Designing a minibinder against an SH2 domain-containing protein from Spirurina

Target sequence: MKFKPRILSERTGGRDSRRSRYREEEIIHKGIDRIDAERQLCDQDVGVFLIRARENGTLALSIRASKGVLHIKLELRENRWVLGEGPTFGSIASIISFYRCHELPIRGADRMLLSRPVLVTANTTHS

Starting binder sequence: QTELEEFLDFLANFLENSELADLKAFYRKHKKRFEKFEAEASEKDRRQLRRFRYFFEYYAQGIPFSEAFEQ

Computed backbone of the complex, before any changes:
């Protein structure tokens, strides 16, 4: 047999633009702060988000809401990931998948879902 | 892996695959298990259980997270 079995993934409308598995360097922005995140998200659609490293070594999730940009702590506690005061998950991918279907755990985002991440731009070495 | 660790994994797997409509019935069915494990758990495990229980008691009942979270 020269080829693999076919698996059709588009039966339900496809989910490629909504993938939730990312490499760390693809999705965790380093060297941007809260204000930089707001600048990157201010012109984006509601629900567009990014994940960034904070100065204290923890992460934050920043999301475009209807009235601006909101920021939520994203932490690794006891080998499990948690967004704000929500349930714990085994990975950031699980958090993204969950909060695409369930409201975010933050004031001002009560009925908001994650839509798509702003991914880390490929590094430019010119100056 | 303890019975509690299996329960925590069960909860996480349920949530990863759940829709909103299923949350109330799920919690009602398993509420006594939360009470049992919270009474028996170490403080580390109790904190994890409380995060799940808090989610079910507020989100599944339509109560927003806003008053319980600090930034």
């Amino acid at each position: 047999m020269k080829f693999k079995p076919r698996i059709l993934s588009e039966r339900t409308g496809g989910r490629d633009s909504r993938r939730s598995r990312y490499r760390e360097e693809e999705i965790i922005h380093k060297g941007i702060d809260r204000i930089d995140a707001e600048r990157q998200l201010c012109d984006q659609d509601v629900g567009v988000f990014l994940i960034r490293a904070r100065e204290n070594g923890t992460l934050a999730l920043s999301i475009r809401a209807s009235k601006g940009v909101l920021h939520i702590k994203l932490e690794l506690r006891e080998n499990r990931w948690v967004l704000g005061e929500g349930p714990t998950f085994g990975s950031i991918a699980s958090i993204i998948s969950f909060y695409r279907c369930h409201e975010l755990p933050i004031r001002g985002a009560d009925r908001m879902l994650l839509s798509r991440p702003v991914l880390v731009t490929a590094n430019t070495t010119h100056s | 892996q303890t019975e509690l660790e299996e329960f925590l994994d069960f909860l996480a797997n349920f949530l990863e695959n759940s829709e909103l409509a299923d949350l109330k019935a799920f919690y009602r069915k398993h509420k006594k298990r939360f009470e049992k494990f919270e009474a028996e758990a170490s403080e580390k495990d109790r904190r994890q259980l409380r995060r799940f229980r808090y989610f079910f008691e507020y989100y599944a009942q339509g109560i927003p997270f806003s008053e319980a979270f600090e930034q």

All structures and outcomes here are computed, so even a plausible effect on binding is a prediction rather than a measurement.

1. Q: Glu16, in the binder's first helix, rests against target Ser94 and hydrogen-bonds to it. What does p.Glu16Lys do?

A: It comes out far behind in the prediction, and the starting design remains the template, the best binder so far and the basis of the next round. No reliable complex emerges. A longer, positively charged side chain probably suits this spot poorly.

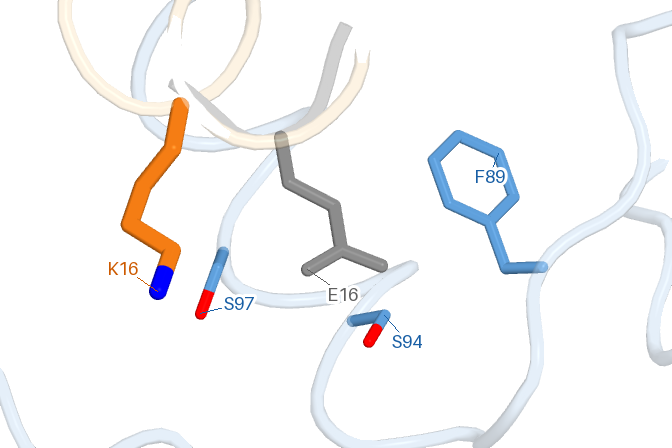
The site of p.Glu16Lys with target Phe89, Ser94 and Ser97; close-ups show the old side chain in gray, the new one in orange and target residues in blue. In every panel, a dashed line is a polar contact in that particular model; only those that persist from model to model count as bonds in the text.

2. Q: In the same helix, Ala12 only grazes target Arg80, Thr88 and Phe89. How does p.Ala12Asp fare?

A: Predicted binding is about the same, and the template stays. Asp12 merely brushes Arg80 and Thr88. The binder shifts, and its Glu16 replaces its Asp9 as the salt-bridge partner of target Arg80, so gains and losses may cancel.

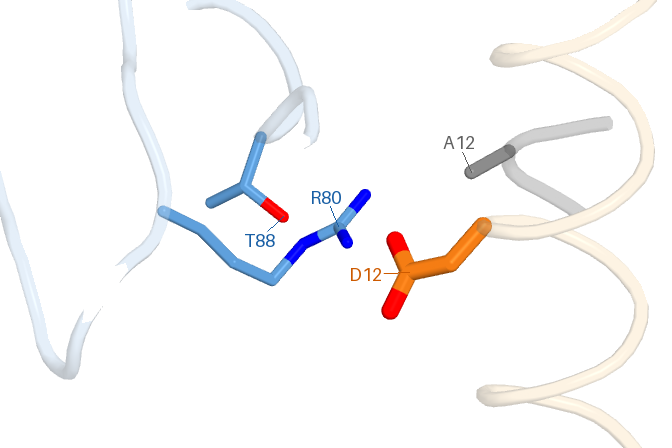
The site of p.Ala12Asp with target Arg80 and Thr88.

3. Q: Leu20, in the loop after the binder's first helix, makes glancing contact with target His102. What follows from p.Leu20Trp?

A: By the model, the variant is less likely to bind, so Leu20 stays. The binder has no dependable placement. The bulky indole ring may not fit, though there are no contacts to confirm this.

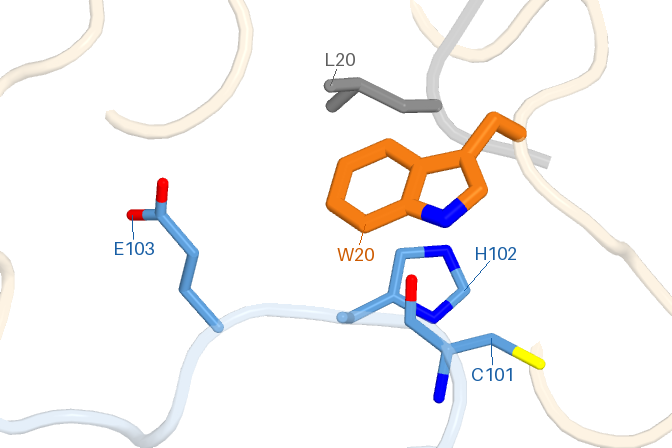
The site of p.Leu20Trp with target Cys101, His102 and Glu103.

4. Q: Phe69, in the binder's C-terminal tail, lies against target Glu85 and Pro105. What is the effect of p.Phe69Thr?

A: The substitution is expected to reduce affinity and is dropped. The model cannot settle on a bound arrangement. Threonine presumably offers too little nonpolar surface to replace the ring.

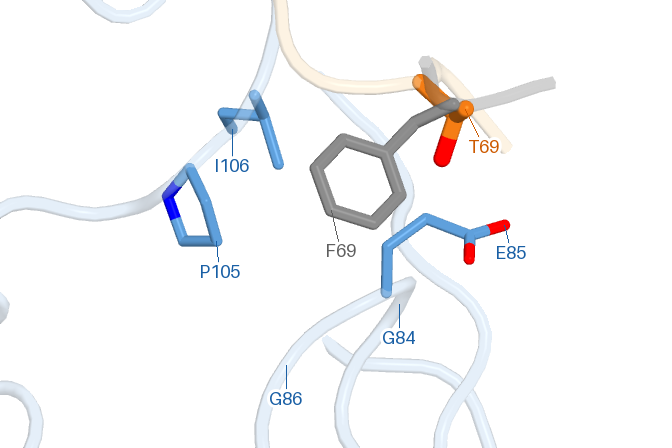
The site of p.Phe69Thr with target Gly84, Glu85, Gly86, Pro105 and Ile106.

5. Q: Binder Glu16 still touches and hydrogen-bonds to target Ser94. What happens with p.Glu16Asp?

A: This variant is predicted to bind far more tightly and becomes the template. In a shifted pose, Asp16 forms a salt bridge with target Arg80, meets Phe89 and hydrogen-bonds to the Gly90 backbone. Binder Leu23 and Phe55 gain contact with target Phe98 and Tyr99, respectively, while binder Arg47 and Gln48 lose polar links.

Glu16 also reaches target Arg80 and Gly90 in round 2, without benefit, so those bonds alone are an incomplete explanation. The shorter acid may let the whole binder seat better.

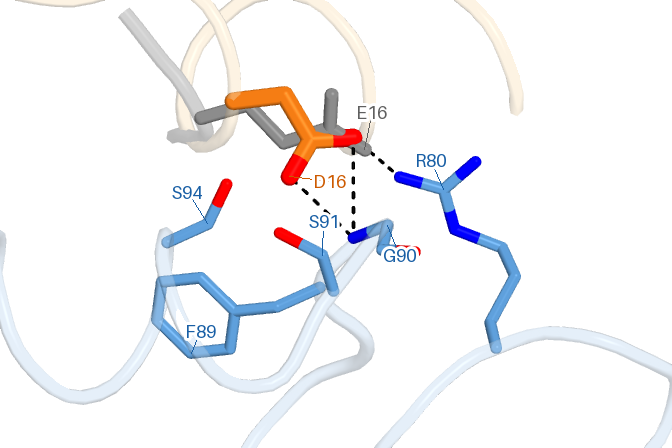
The site of p.Glu16Asp with target Arg80, Phe89, Gly90, Ser91 and Ser94, the old binder overlaid on the new pose.

6. Q: Phe65, in the binder's tail, now covers target Glu85, Gly86 and Pro105, and shares a backbone hydrogen bond with Pro105. How does p.Phe65Tyr compare?

A: It falls behind in the prediction and is set aside. Tyr65 touches the same residues, but both it and binder Ser66 lose their backbone bonds to target Pro105. Accommodating the hydroxyl probably nudges the tail out of line.

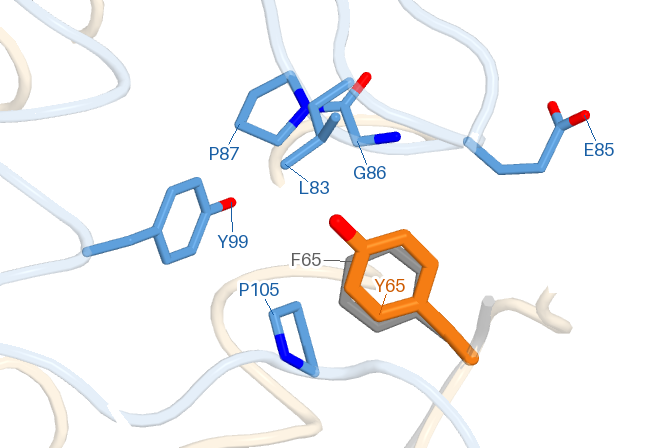
The site of p.Phe65Tyr with target Leu83, Glu85, Gly86, Pro87, Tyr99 and Pro105.

7. Q: In this template, binder Phe69 sits against target Arg54, His71, Ile72 and Lys73, with a backbone hydrogen bond to His71. What does p.Phe69Gln bring?

A: Weaker binding is predicted, so Phe69 remains. Gln69 keeps the backbone bond but loses the packing, and new salt bridges from binder Glu70 to target Arg52 and Arg54 do not make up for it. Together with round 4, this suggests a need for a large hydrophobic side chain.

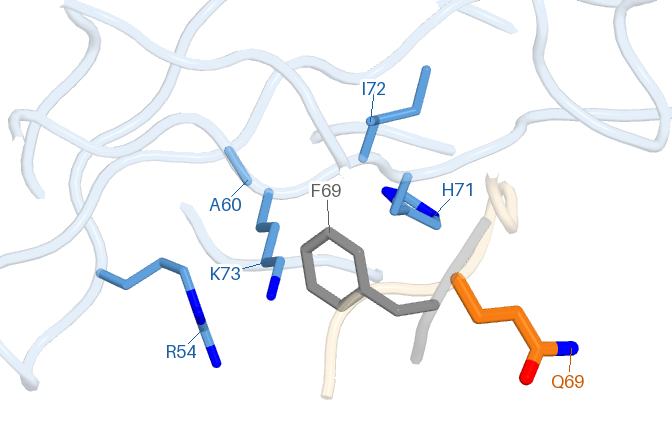
The site of p.Phe69Gln with target Arg54, Ala60, His71, Ile72 and Lys73.

8. Q: With Asp16 in place, binder Ala12 lightly touches target Arg80 and Thr88. What does p.Ala12Asp do in this setting?

A: The model rates it less likely to bind, and Ala12 stays. Asp12 does form a salt bridge with target Arg80 and a hydrogen bond to Thr88. However, binder Arg51 and Phe65 lose hydrogen bonds to the backbone of target Glu85 and Pro105, respectively. As in round 2, the acid seems to trade contacts around, here at a net cost.

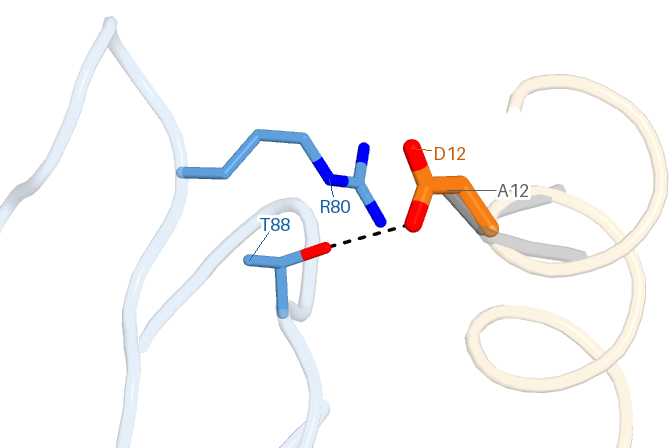
The site of p.Ala12Asp with target Arg80 and Thr88.

9. Q: Tyr58, in the binder's third helix, lies along target Glu103, Leu104 and Pro105 and hydrogen-bonds to the Leu104 backbone. What comes of p.Tyr58Trp?

A: A large drop in affinity is expected, and the template is unchanged. No trustworthy complex is found. Tryptophan is also aromatic, but it is wider and lacks the hydroxyl, so it may fit this target loop badly.

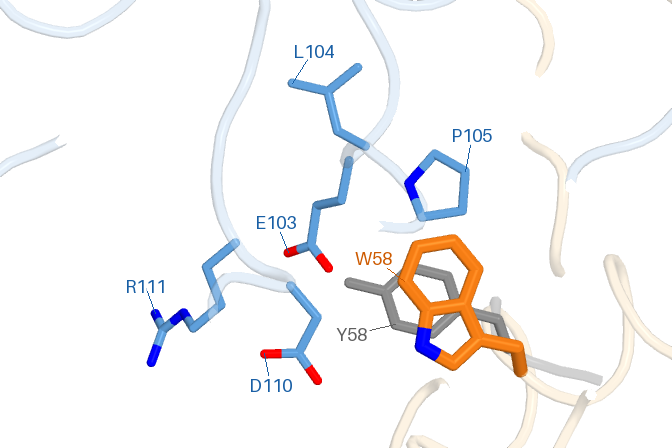
The site of p.Tyr58Trp with target Glu103, Leu104, Pro105, Asp110 and Arg111.

10. Q: Pro64, near the start of the binder's tail, skims target Pro105, Ile106 and Arg107. Where does p.Pro64Ala leave the design?

A: Far behind in the prediction, so Pro64 is retained. Ala64 has no stable contact with the target, and binder Phe65 and Ser66 lose hydrogen bonds to its backbone. Proline restricts backbone rotation and probably holds these neighbors in position despite touching little itself.

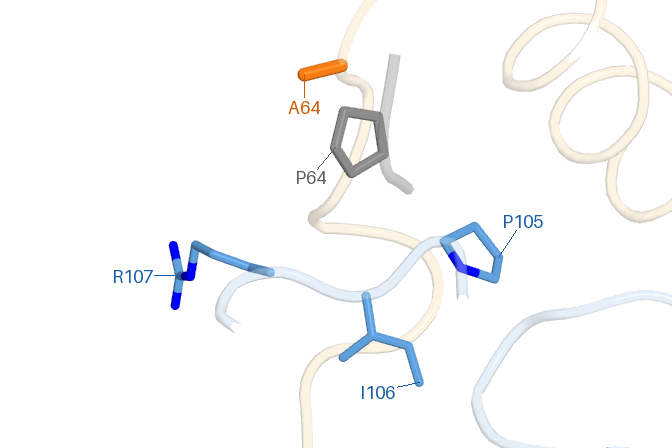
The site of p.Pro64Ala with target Pro105, Ile106 and Arg107.

11. Q: Leu23, in the binder's second helix, leans on target Phe98 and His102. What does p.Leu23Val change?

A: The prediction is essentially level, and the template keeps leucine. Val23 reaches the same two residues, suggesting that either aliphatic side chain covers these rings adequately.

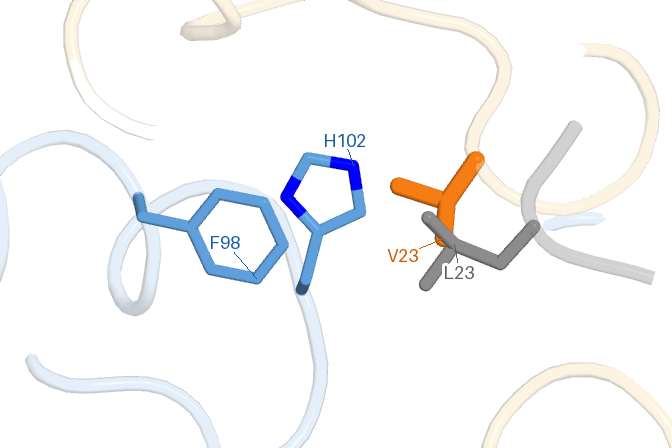
The site of p.Leu23Val with target Phe98 and His102.

12. Q: Lys44, in the binder's third helix, forms a salt bridge with target Glu78. How does p.Lys44Glu turn out?

A: The variant is predicted to bind much more weakly and is discarded. Glu44 puts a negative charge beside target Glu78, which likely turns attraction into repulsion.

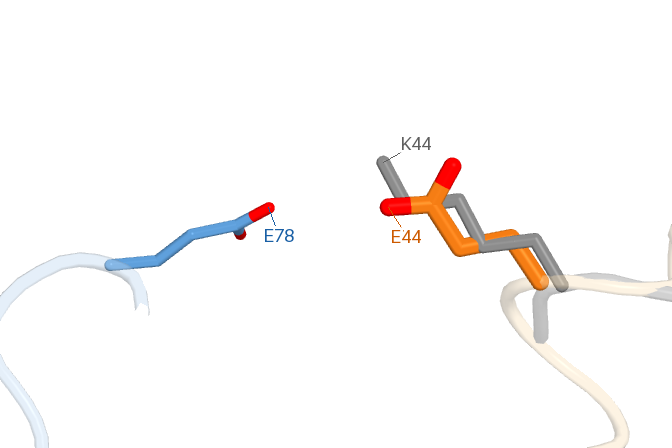
The site of p.Lys44Glu with target Glu78.

13. Q: Binder Tyr58 still lines target Glu103, Leu104 and Pro105, bonding to the Leu104 backbone. What about p.Tyr58Asn?

A: Binding is much less likely, by the model, and tyrosine stays. Again the binder finds no reliable position. Asparagine can hydrogen-bond but probably lacks the reach and flat surface needed. With round 9, this points to a narrow preference in size and shape.

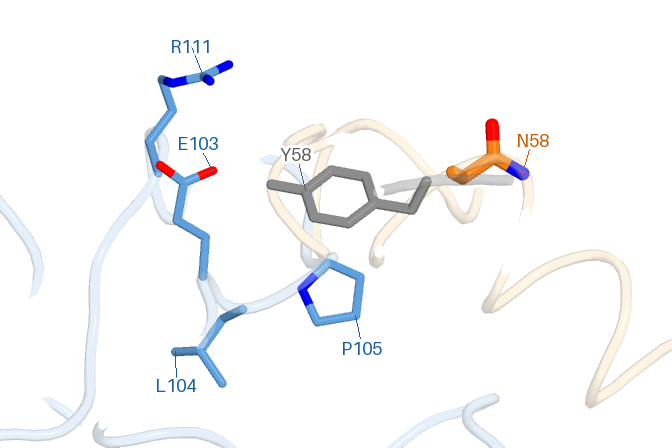
The site of p.Tyr58Asn with target Glu103, Leu104, Pro105 and Arg111, the variant overlaid on the earlier design's pose.

14. Q: Leu15, in the binder's first helix, nestles against target Pro87 and Phe89. What results from p.Leu15Phe?

A: It comes out behind in the prediction and is not carried forward. Phe15 keeps both contacts and adds target Phe98, but binder Tyr58, Ser66 and Ala68 lose links to target Leu104, Glu85 and Leu70, respectively. The larger ring may disturb the fit farther along the interface.

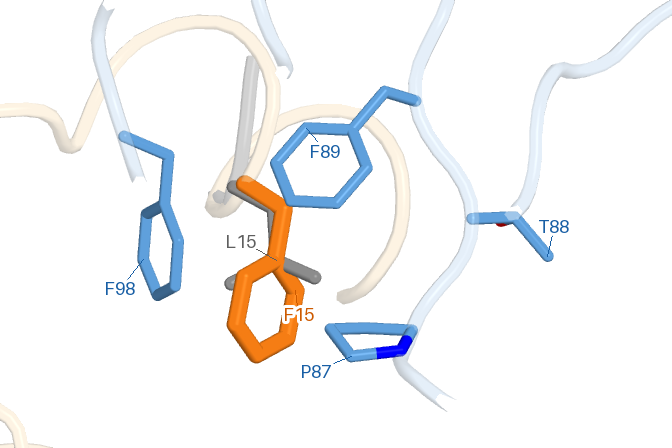
The site of p.Leu15Phe with target Pro87, Thr88, Phe89 and Phe98.

15. Q: Ser66, in the binder's tail, hydrogen-bonds to the backbone of target Glu85, touches Ile106, and pairs its own backbone with Pro105 and Arg107. What does p.Ser66Ile do?

A: The substitution is expected to enhance affinity, and the variant becomes the template. Ile66 gives up the Glu85 bond but keeps the backbone pairing, and it fits against target Ile72, Gly86, Pro105 and Ile106. Binder Pro64 also settles onto target Pro105 and Ile106. Filling this largely nonpolar site appears to be worth more than serine's hydrogen bond.

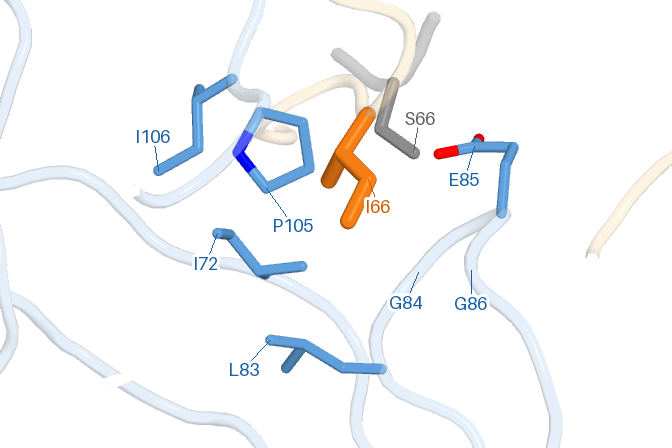
The site of p.Ser66Ile with target Ile72, Leu83, Gly84, Glu85, Gly86, Pro105 and Ile106.

16. Q: With Ile66 present, binder Tyr58 rests on target Glu103, Leu104 and Pro105. How does p.Tyr58Trp fare here?

A: Much weaker binding is predicted, and the template stands. Trp58 makes no lasting contact with the target, and binder Asp16, Lys44 and Arg51 each lose a polar link. Tyr58 shows no hydrogen bond in this template, so shape is a likelier explanation than the missing hydroxyl.

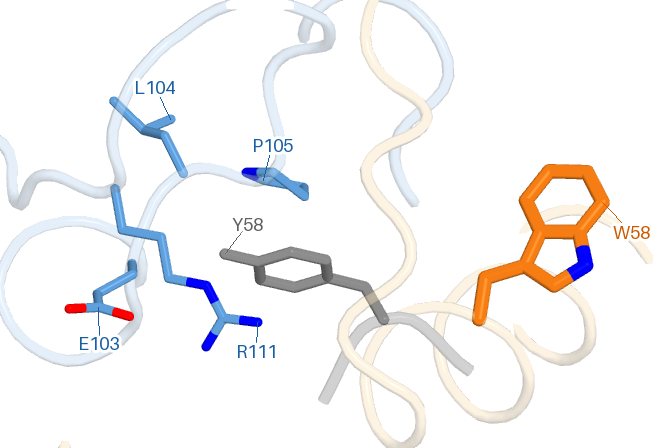
The site of p.Tyr58Trp with target Glu103, Leu104, Pro105 and Arg111.

17. Q: Phe52, in the binder's third helix, presses on target Pro87. What is the effect of p.Phe52His?

A: The variant trails far behind in the prediction, so Phe52 stays. His52 still touches Pro87, but binder Arg51 loses its links to target Gly84 and Gly86, and binder Ile66 parts from target Ile72. The smaller, more polar ring may support the surrounding packing less well.

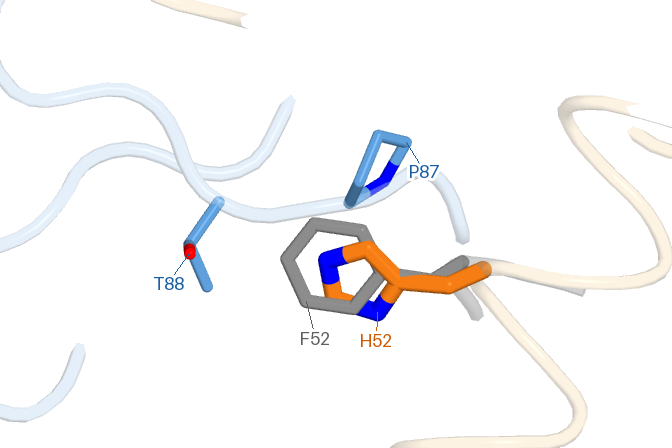
The site of p.Phe52His with target Pro87 and Thr88.

18. Q: Binder Ile66 contacts target Ile72, Gly86, Pro105 and Ile106, with backbone bonds to Pro105 and Arg107. How does p.Ile66Leu compare?

A: It is predicted to bind more weakly, and isoleucine remains. Leu66 keeps the backbone bonds but exchanges target Ile72 and Gly86 for Leu83, Gly84 and Glu85, while binder Phe55 loses target Tyr99. These side chains are isomers, so isoleucine's branch near the backbone probably matches the site better.

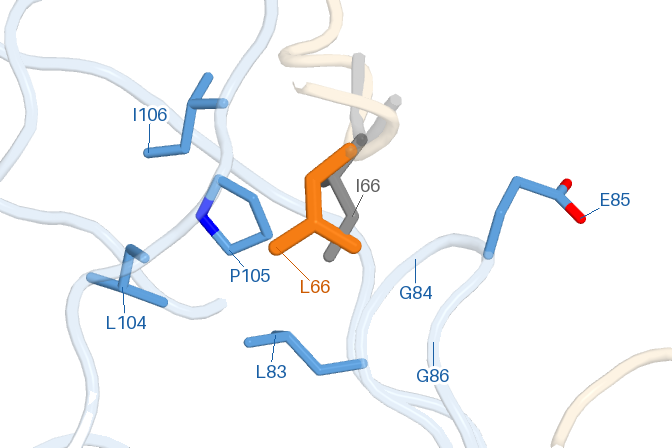
The site of p.Ile66Leu with target Leu83, Gly84, Glu85, Gly86, Leu104, Pro105 and Ile106.

The best design overall carries p.Glu16Asp and p.Ser66Ile and comes out far ahead of the starting binder in the prediction.

Final binder sequence: QTELEEFLDFLANFLDNSELADLKAFYRKHKKRFEKFEAEASEKDRRQLRRFRYFFEYYAQGIPFIEAFEQ

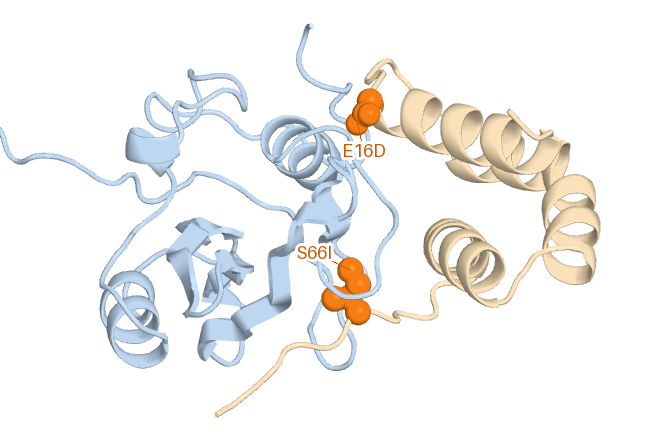
The whole final complex, with the target in pale blue, the binder in pale orange and the side chains that differ from the start as orange spheres.

What does this target want from a binder? The predictions favor a short acid at binder position 16, which in the final model meets target Phe89, Gly90 and Ser94, and a positive charge at position 44, facing target Glu78. Binder Asp9 pairs with target Arg80, and binder Arg51 bonds to the target backbone from Gly84 to Gly86, though neither is varied here.

Across the target's nonpolar patch of Pro87, Phe89 and Phe98, the model prefers leucine at binder position 15 and phenylalanine at 52, and accepts leucine or valine at 23. Tyrosine at 58 suits the target loop from Glu103 to Pro105. In the binder's tail, the predictions favor Pro64, Phe65 and Ile66, which appear to support backbone pairing with target Pro105 and Arg107, and Phe69 against the target strand around His71.

The predictions argue against reversing the charge at binder positions 16 or 44, adding bulk at 15, 20 or 58, replacing Pro64 with alanine, and introducing more polar side chains at 52, 58, 65 or 69. An acid at 12 brings no predicted benefit. A new local contact seems to help only when the rest of the interface stays well seated.